Side chains at the interface of a ClpS minibinder

The starting design was a 77-residue minibinder, three helices and a tail, modelled against a mostly helical patch of the ATP-dependent Clp protease adapter ClpS from Arcanobacterium. All structures and binding effects described here were predicted by computer, not measured at the bench.

Target sequence: MNNQEPETIVSGDVRADVENSALSASGWVTVIHNDPVNLMSYVQWVFESYFGMSPEIARKKMLQVHHRGRSVVAAGGREQMEKDAQAMHGFGLWATIEPEISAP

Starting binder: SGEYLKFVRRAIRLLPTLLKMFKPENGDEEKADKFIKAFRKQLKKMEKLLEKNPDSEKIFFKELKKMPKFPKPKKSQ

This is the structural model for those sequences.
Amino acid sequence: MNNQEPETIVSGDVRADVENSALSASGWVTVIHNDPVNLMSYVQWVFESYFGMSPEIARKKMLQVHHRGRSVVAAGGREQMEKDAQAMHGFGLWATIEPEISAP
Amino acid sequence: SGEYLKFVRRAIRLLPTLLKMFKPENGDEEKADKFIKAFRKQLKKMEKLLEKNPDSEKIFFKELKKMPKFPKPKKSQ
Repeated sequence: MNNQEPETIVSGDVRADVENSALSASGWVTVIHNDPVNLMSYVQWVFESYFGMSPEIARKKMLQVHHRGRSVVAAGGREQMEKDAQAMHGFGLWATIEPEISAP
Repeated sequence: SGEYLKFVRRAIRLLPTLLKMFKPENGDEEKADKFIKAFRKQLKKMEKLLEKNPDSEKIFFKELKKMPKFPKPKKSQ
């Protein structure tokens, strides 16, 4: 049934839905990780500048990085998320990408 | 269109707020000031290049690699 996704039980038309929808496995996120040497104000500025977040959203995401160790800052196709992570590295932030289904 | 140019212009506009957010208590005001000045210089260079080629991904990432990184304290051995 699911040759790429073992242990997934297929019932009814779930395979068709997976093929026709934007799969969460095909979606990716960019994640910023806490780096204790970066100032919180700098991290917020990067989020406002690069992602165009409002000051309120940028602060919320920055606080998630600080308190939770990580925050999802963007979601989309893999190529764009890799570009966003590359941009974050250019700003000196610790960034990775991961499939969206692994981001609880 | 022009997404990278729009980002660079937003970053330049918001740089003064970054300086206002610094609260160096025992610190490296001089290092922070030097970092911000170098950052602004590189952003202005990127803006100039992207004004001629607003959608150029190659220019954007080539020049982004040259951005100063925020100085990190070194751990001595």

The binder's first helix ran along target Leu39, Tyr42, Trp45 and Tyr50. Its second helix added aromatic contacts, its third covered the target from Lys83 to Phe91, and its tail reached target Val37. Every mutation below was made in the binder, on the best design up to that point, called the baseline.

The first mutant had tyrosine in place of Leu14, which lay against target Glu48 and Ser49 and hydrogen-bonded to Trp45 through its backbone. It scored below the baseline. No reliable pose emerged, so the cause was unclear.

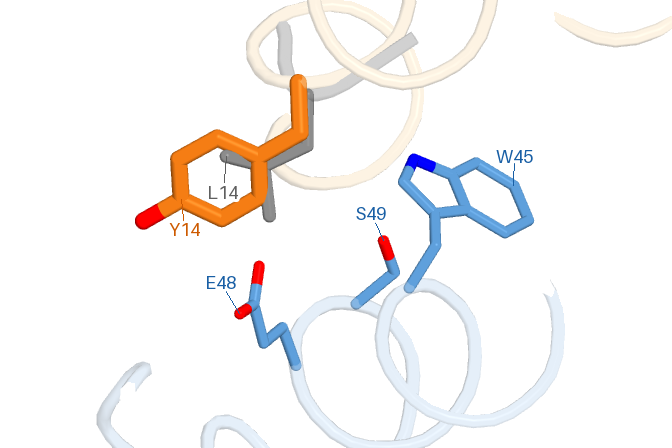
Tyrosine in place of Leu14, with the old side chain gray, the new one orange, and target Trp45, Glu48 and Ser49 blue. The close-ups each come from a single predicted structure, whose polar contacts are dashed; the text counts only contacts that most of the models share.

Next came valine in place of Ala11, which sat against target Trp45. The model rated this mutant far less likely to bind and could not place it with confidence. A branched side chain may not have fitted where a lone methyl group met the ring.

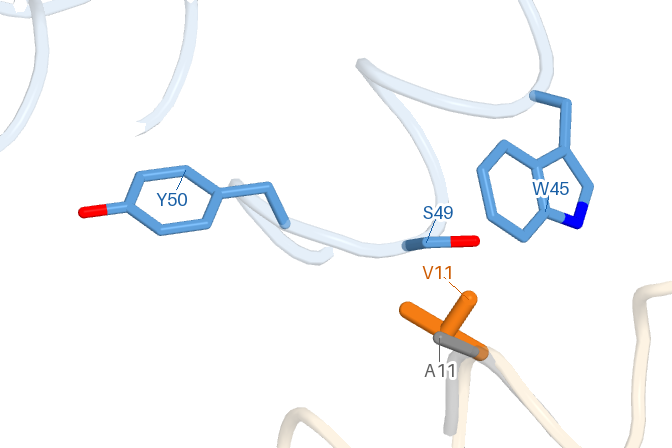
Valine in place of Ala11, overlaid on the earlier pose, with target Trp45, Ser49 and Tyr50.

Glutamine in place of Tyr4, which grazed target Lys83, left the score about level. The glutamine found no lasting partner, suggesting that little depended on this position.

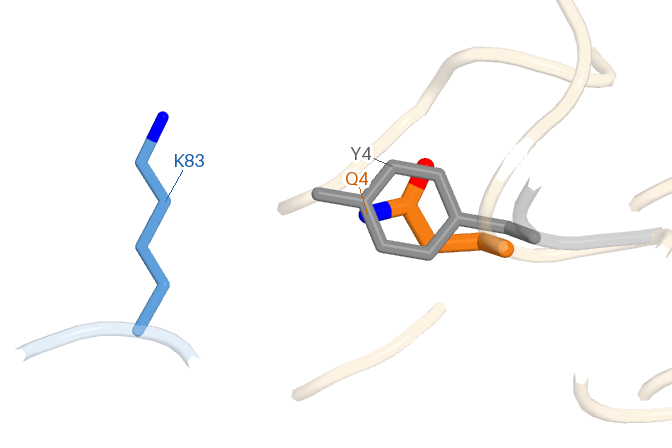
Glutamine in place of Tyr4, with target Lys83.

One mutant combined threonine in place of Asn26, which had no stable target contact, with proline in place of Phe70, a tail residue resting on target Leu39 and Tyr42. It was predicted to bind much more tightly and became the baseline. Pro70 kept the Tyr42 contact, and Thr26 brushed Leu39. Binder Glu25 now settled against Leu39 and hydrogen-bonded to the target backbone at Met40 and Ser41. Those bonds may explain the gain, though neither mutation was tested alone.

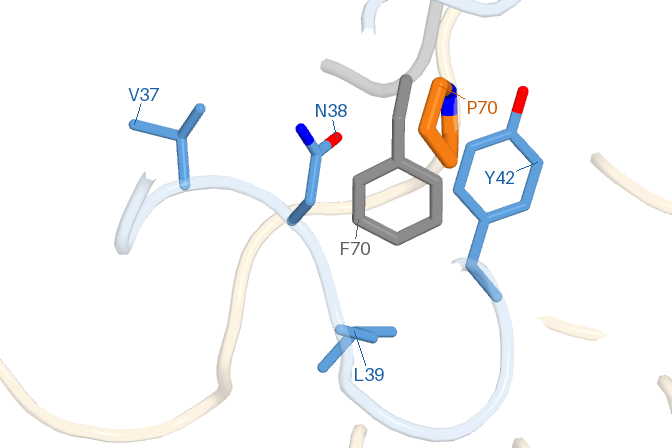
Proline in place of Phe70, with target Val37, Asn38, Leu39 and Tyr42.

Valine was then put in place of Phe7, whose ring touched target Ser49, Tyr50 and Phe91. The result was inferior by the score. The binder adopted a different pose, with Val7 against target Leu39 and Tyr42, so valine perhaps supported the original arrangement poorly.

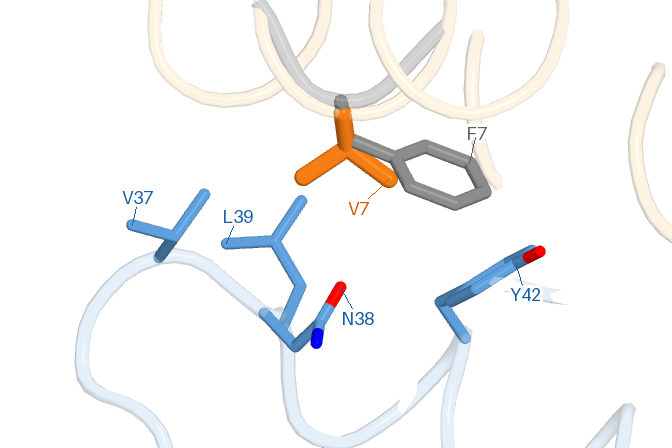
Valine in place of Phe7 near target Leu39 and Tyr42, with the old binder overlaid on the new pose.

Tyrosine in place of Leu14, beside target Trp45, Glu48 and Ser49, was also paired with leucine in place of Met21, beside target Ser41. The pair was predicted to bind more weakly. Tyr14 lay against the same three residues and Leu21 still met Ser41, leaving no obvious cause, although both mutants carrying Tyr14 had lost ground.

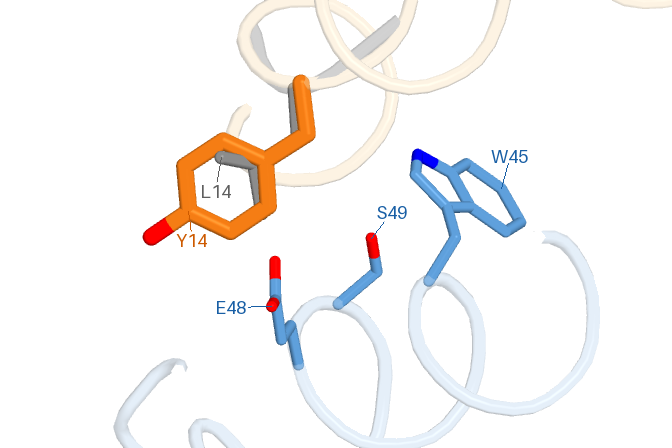
Tyrosine in place of Leu14, with target Trp45, Glu48 and Ser49.

On the third helix, phenylalanine went in place of Leu64, which nestled against target Ala87, Gly90 and Phe91. This mutant scored far below the baseline. The ring kept those partners, but target Trp45 lost its contact with binder Leu43 and gained one with Leu14. The extra bulk may have disturbed packing across the interface.

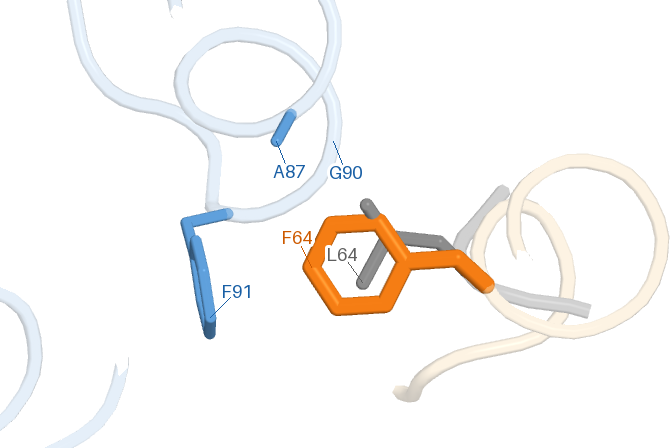
Phenylalanine in place of Leu64, with target Ala87, Gly90 and Phe91.

Another mutant carried alanine in place of Phe7, the neighbor of target Ser49, Tyr50 and Phe91. By the model it was far more likely to bind, and the mutation was carried forward. Ala7 touched only Tyr50. The backbone hydrogen bond to target Trp45 passed from binder Leu14 to Ala11, while Glu25 lost its bond to target Met40. A methyl group plausibly let the first helix settle in a way that neither a ring nor branched valine allowed.

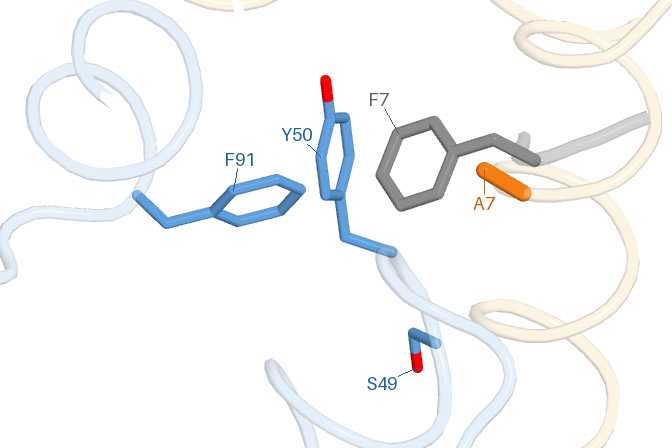
Alanine in place of Phe7, with target Ser49, Tyr50 and Phe91.

In the tail, isoleucine in place of Pro73, which rested on target Val37 and Leu39, scored about the same and was not kept. Ile73 only skimmed those residues, while binder Phe39 picked up target Phe91. Close packing at this end of the tail seemed dispensable.

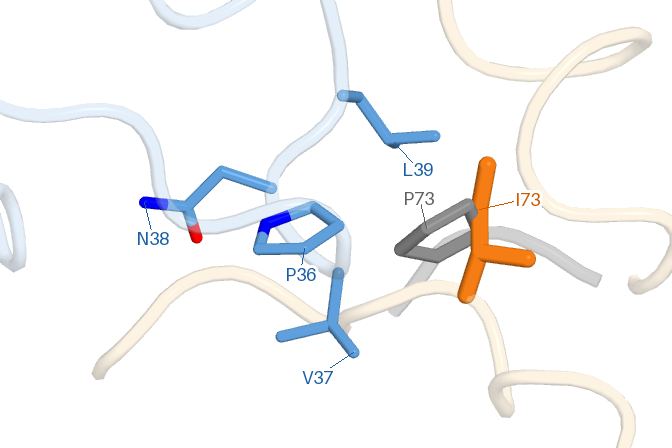
Isoleucine in place of Pro73, with target Pro36 through Leu39.

Lysine in place of Leu64, against target Ala87, Gly90 and Phe91, came together with leucine in place of Pro71, which lightly touched target Val37 and Leu39. Predicted binding was much weaker, and no dependable pose was found. Burying a charge on a nonpolar patch was a likely cost, but the tail mutation could have contributed.

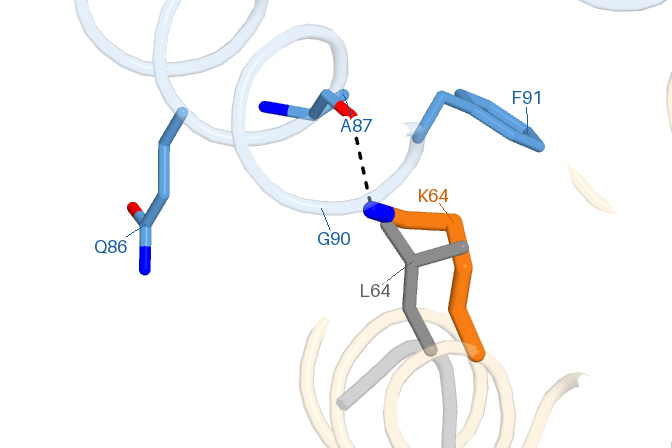
Lysine in place of Leu64, with target Gln86, Ala87, Gly90 and Phe91.

With valine in place of Lys72, by then only in glancing contact with target Val37 and Leu39, predicted binding hardly changed and the baseline stood. Val72 leaned on Val37, apparently to little benefit.

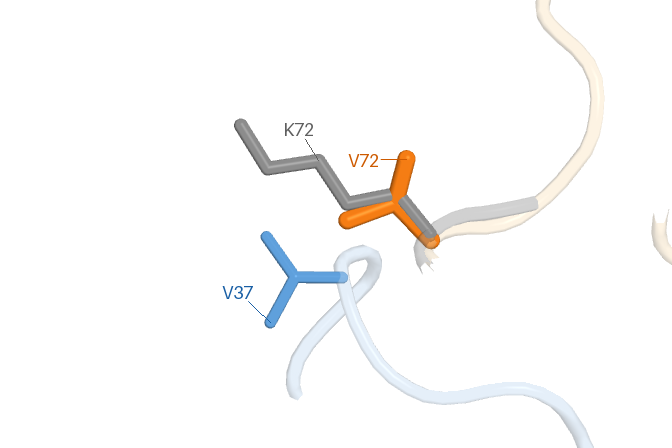
Valine in place of Lys72, with target Val37.

Glutamine was tried in place of Ala11, which now both touched target Trp45 and hydrogen-bonded to it through the backbone. The mutant was far inferior by the score. The pose shifted, Gln11 lay against target Phe91, and binder Ala7 lost target Tyr50. There was probably no room for a long side chain beside the tryptophan.

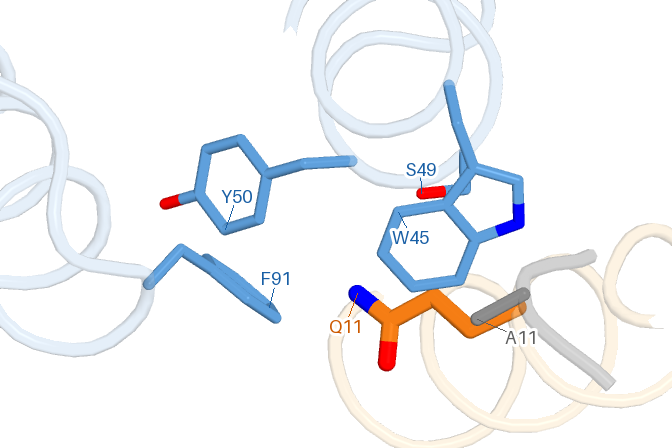
Glutamine in place of Ala11, with target Trp45, Ser49, Tyr50 and Phe91.

Isoleucine in place of Ala11, at the same Trp45 contact, scored far below the baseline too. The binder took a different pose, with Ile11 on target Tyr42. Since polar and nonpolar replacements had all fared badly, size looked like the common problem.

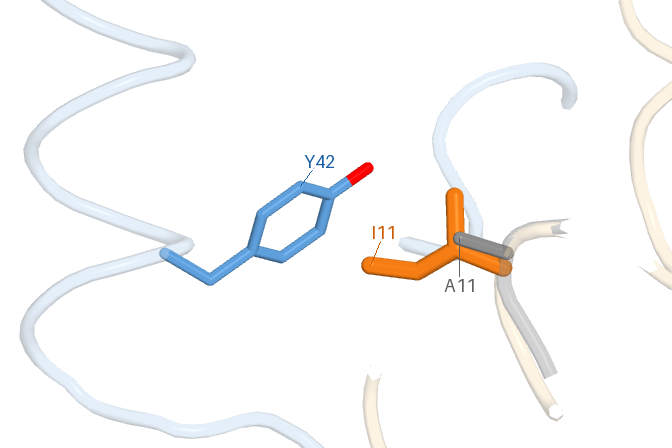
Isoleucine in place of Ala11 near target Tyr42, with the old binder overlaid on the new pose.

Tyrosines then went in place of Phe60, which touched target Tyr50, and Phe61, which touched target Lys83, Gln86 and Ala87. This mutant was much less likely to bind, by the model. Both rings kept their partners, and Tyr61 added a hydrogen bond to the Lys83 backbone. However, binder Ala7 lost Tyr50, and the bond to target Trp45 returned from Ala11 to Leu14. One or both hydroxyls may have unsettled the first helix or been costly to bury.

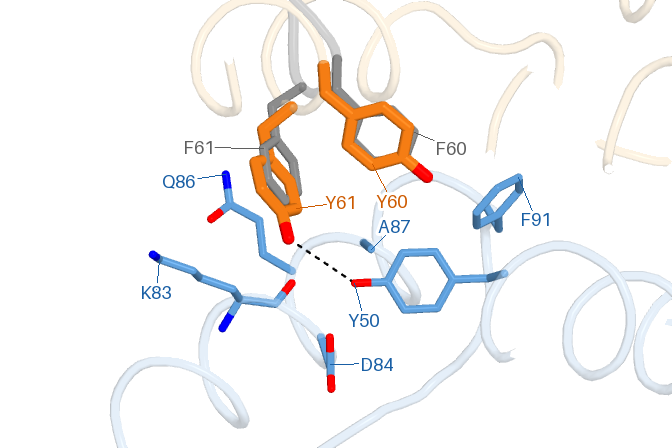
Tyrosines in place of Phe60 and Phe61, with target residues including Tyr50, Lys83, Gln86 and Ala87.

Asparagine in place of Ala7 and tryptophan in place of Phe60 changed two neighbors of target Tyr50 at once. The score was about even, and the baseline stayed. In a different pose, both new residues met target Leu39 and Tyr42, with Asn7 hydrogen-bonding to the Leu39 backbone and Trp60 to Ser41. The tie therefore said little about how either suited the original site.

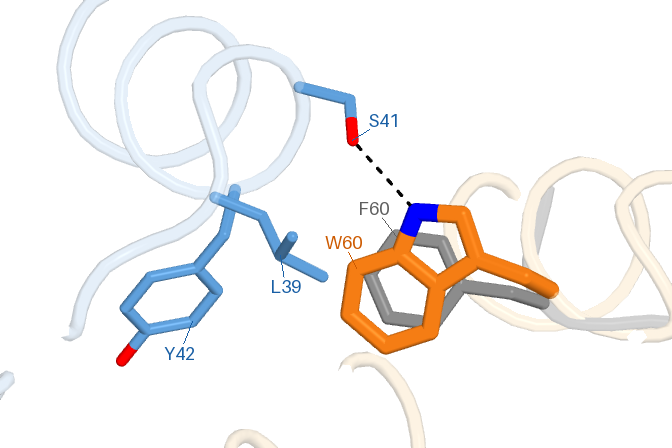
Tryptophan in place of Phe60 near target Leu39, Ser41 and Tyr42, with the old binder overlaid on the new pose.

Phenylalanine in place of Glu25, which lay on target Leu39 and hydrogen-bonded to Ser41, was predicted to bind more weakly. The ring still reached Leu39 but could not make the bond, and binder Leu18 also lost touch with Ser41. This spot seemed to favor a hydrogen-bond acceptor.

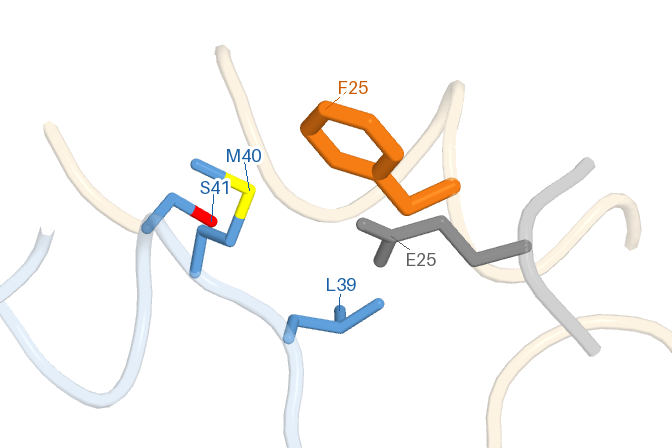
Phenylalanine in place of Glu25, with target Leu39, Met40 and Ser41.

On the second helix, methionine went in place of Phe39, which touched target Tyr42 and Trp45. The mutant scored above the baseline and replaced it. Met39 kept Trp45, while Tyr42 gained binder Phe35 and lost Phe22. A flexible chain may have fitted more easily among the surrounding rings.

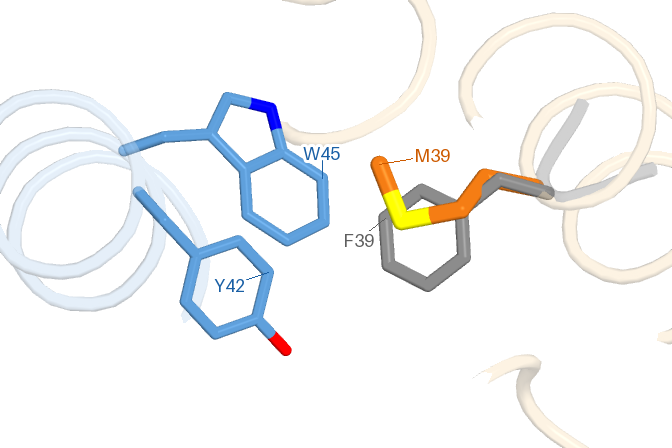
Methionine in place of Phe39, with target Tyr42 and Trp45.

That mutant was the best design overall, carrying Ala7, Thr26, Met39 and Pro70. It scored far above the start, and its interface was predicted with confidence.

Final binder: SGEYLKAVRRAIRLLPTLLKMFKPETGDEEKADKFIKAMRKQLKKMEKLLEKNPDSEKIFFKELKKMPKPPKPKKSQ

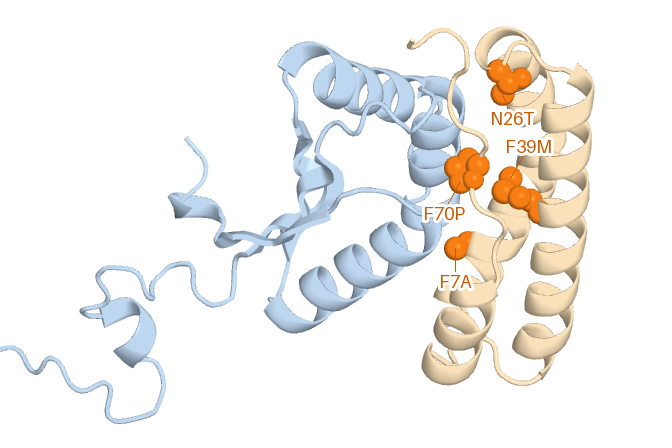
The final complex, with the target pale blue, the binder pale orange, and side chains that differ from the start as orange spheres.

The predictions favored a binder that surrounded target Trp45 with nonpolar side chains: alanine at 11, leucines at 15, 18 and 43, and methionine at 39. Near target Tyr50, they favored alanine at 7, with Arg10 bonding to the target backbone and Leu14 lying on Glu48. Glutamate suited position 25, where it bonded to target Ser41 once Thr26 and Pro70 were present. On the third helix, the preferred set was Phe60 on target Tyr50, Phe61 and Leu64 around Ala87, and Glu57 in a salt bridge with Lys83.

The predictions disfavored larger residues at binder position 11, valine or phenylalanine at 7, tyrosine at 14, a ring at 25 or 64, paired tyrosines at 60 and 61, and probably a charge at 64. Positions 4, 72 and 73 tolerated the mutations tried. Where the helices met the target, modelled binding appeared to depend more on a close fit than on added bulk.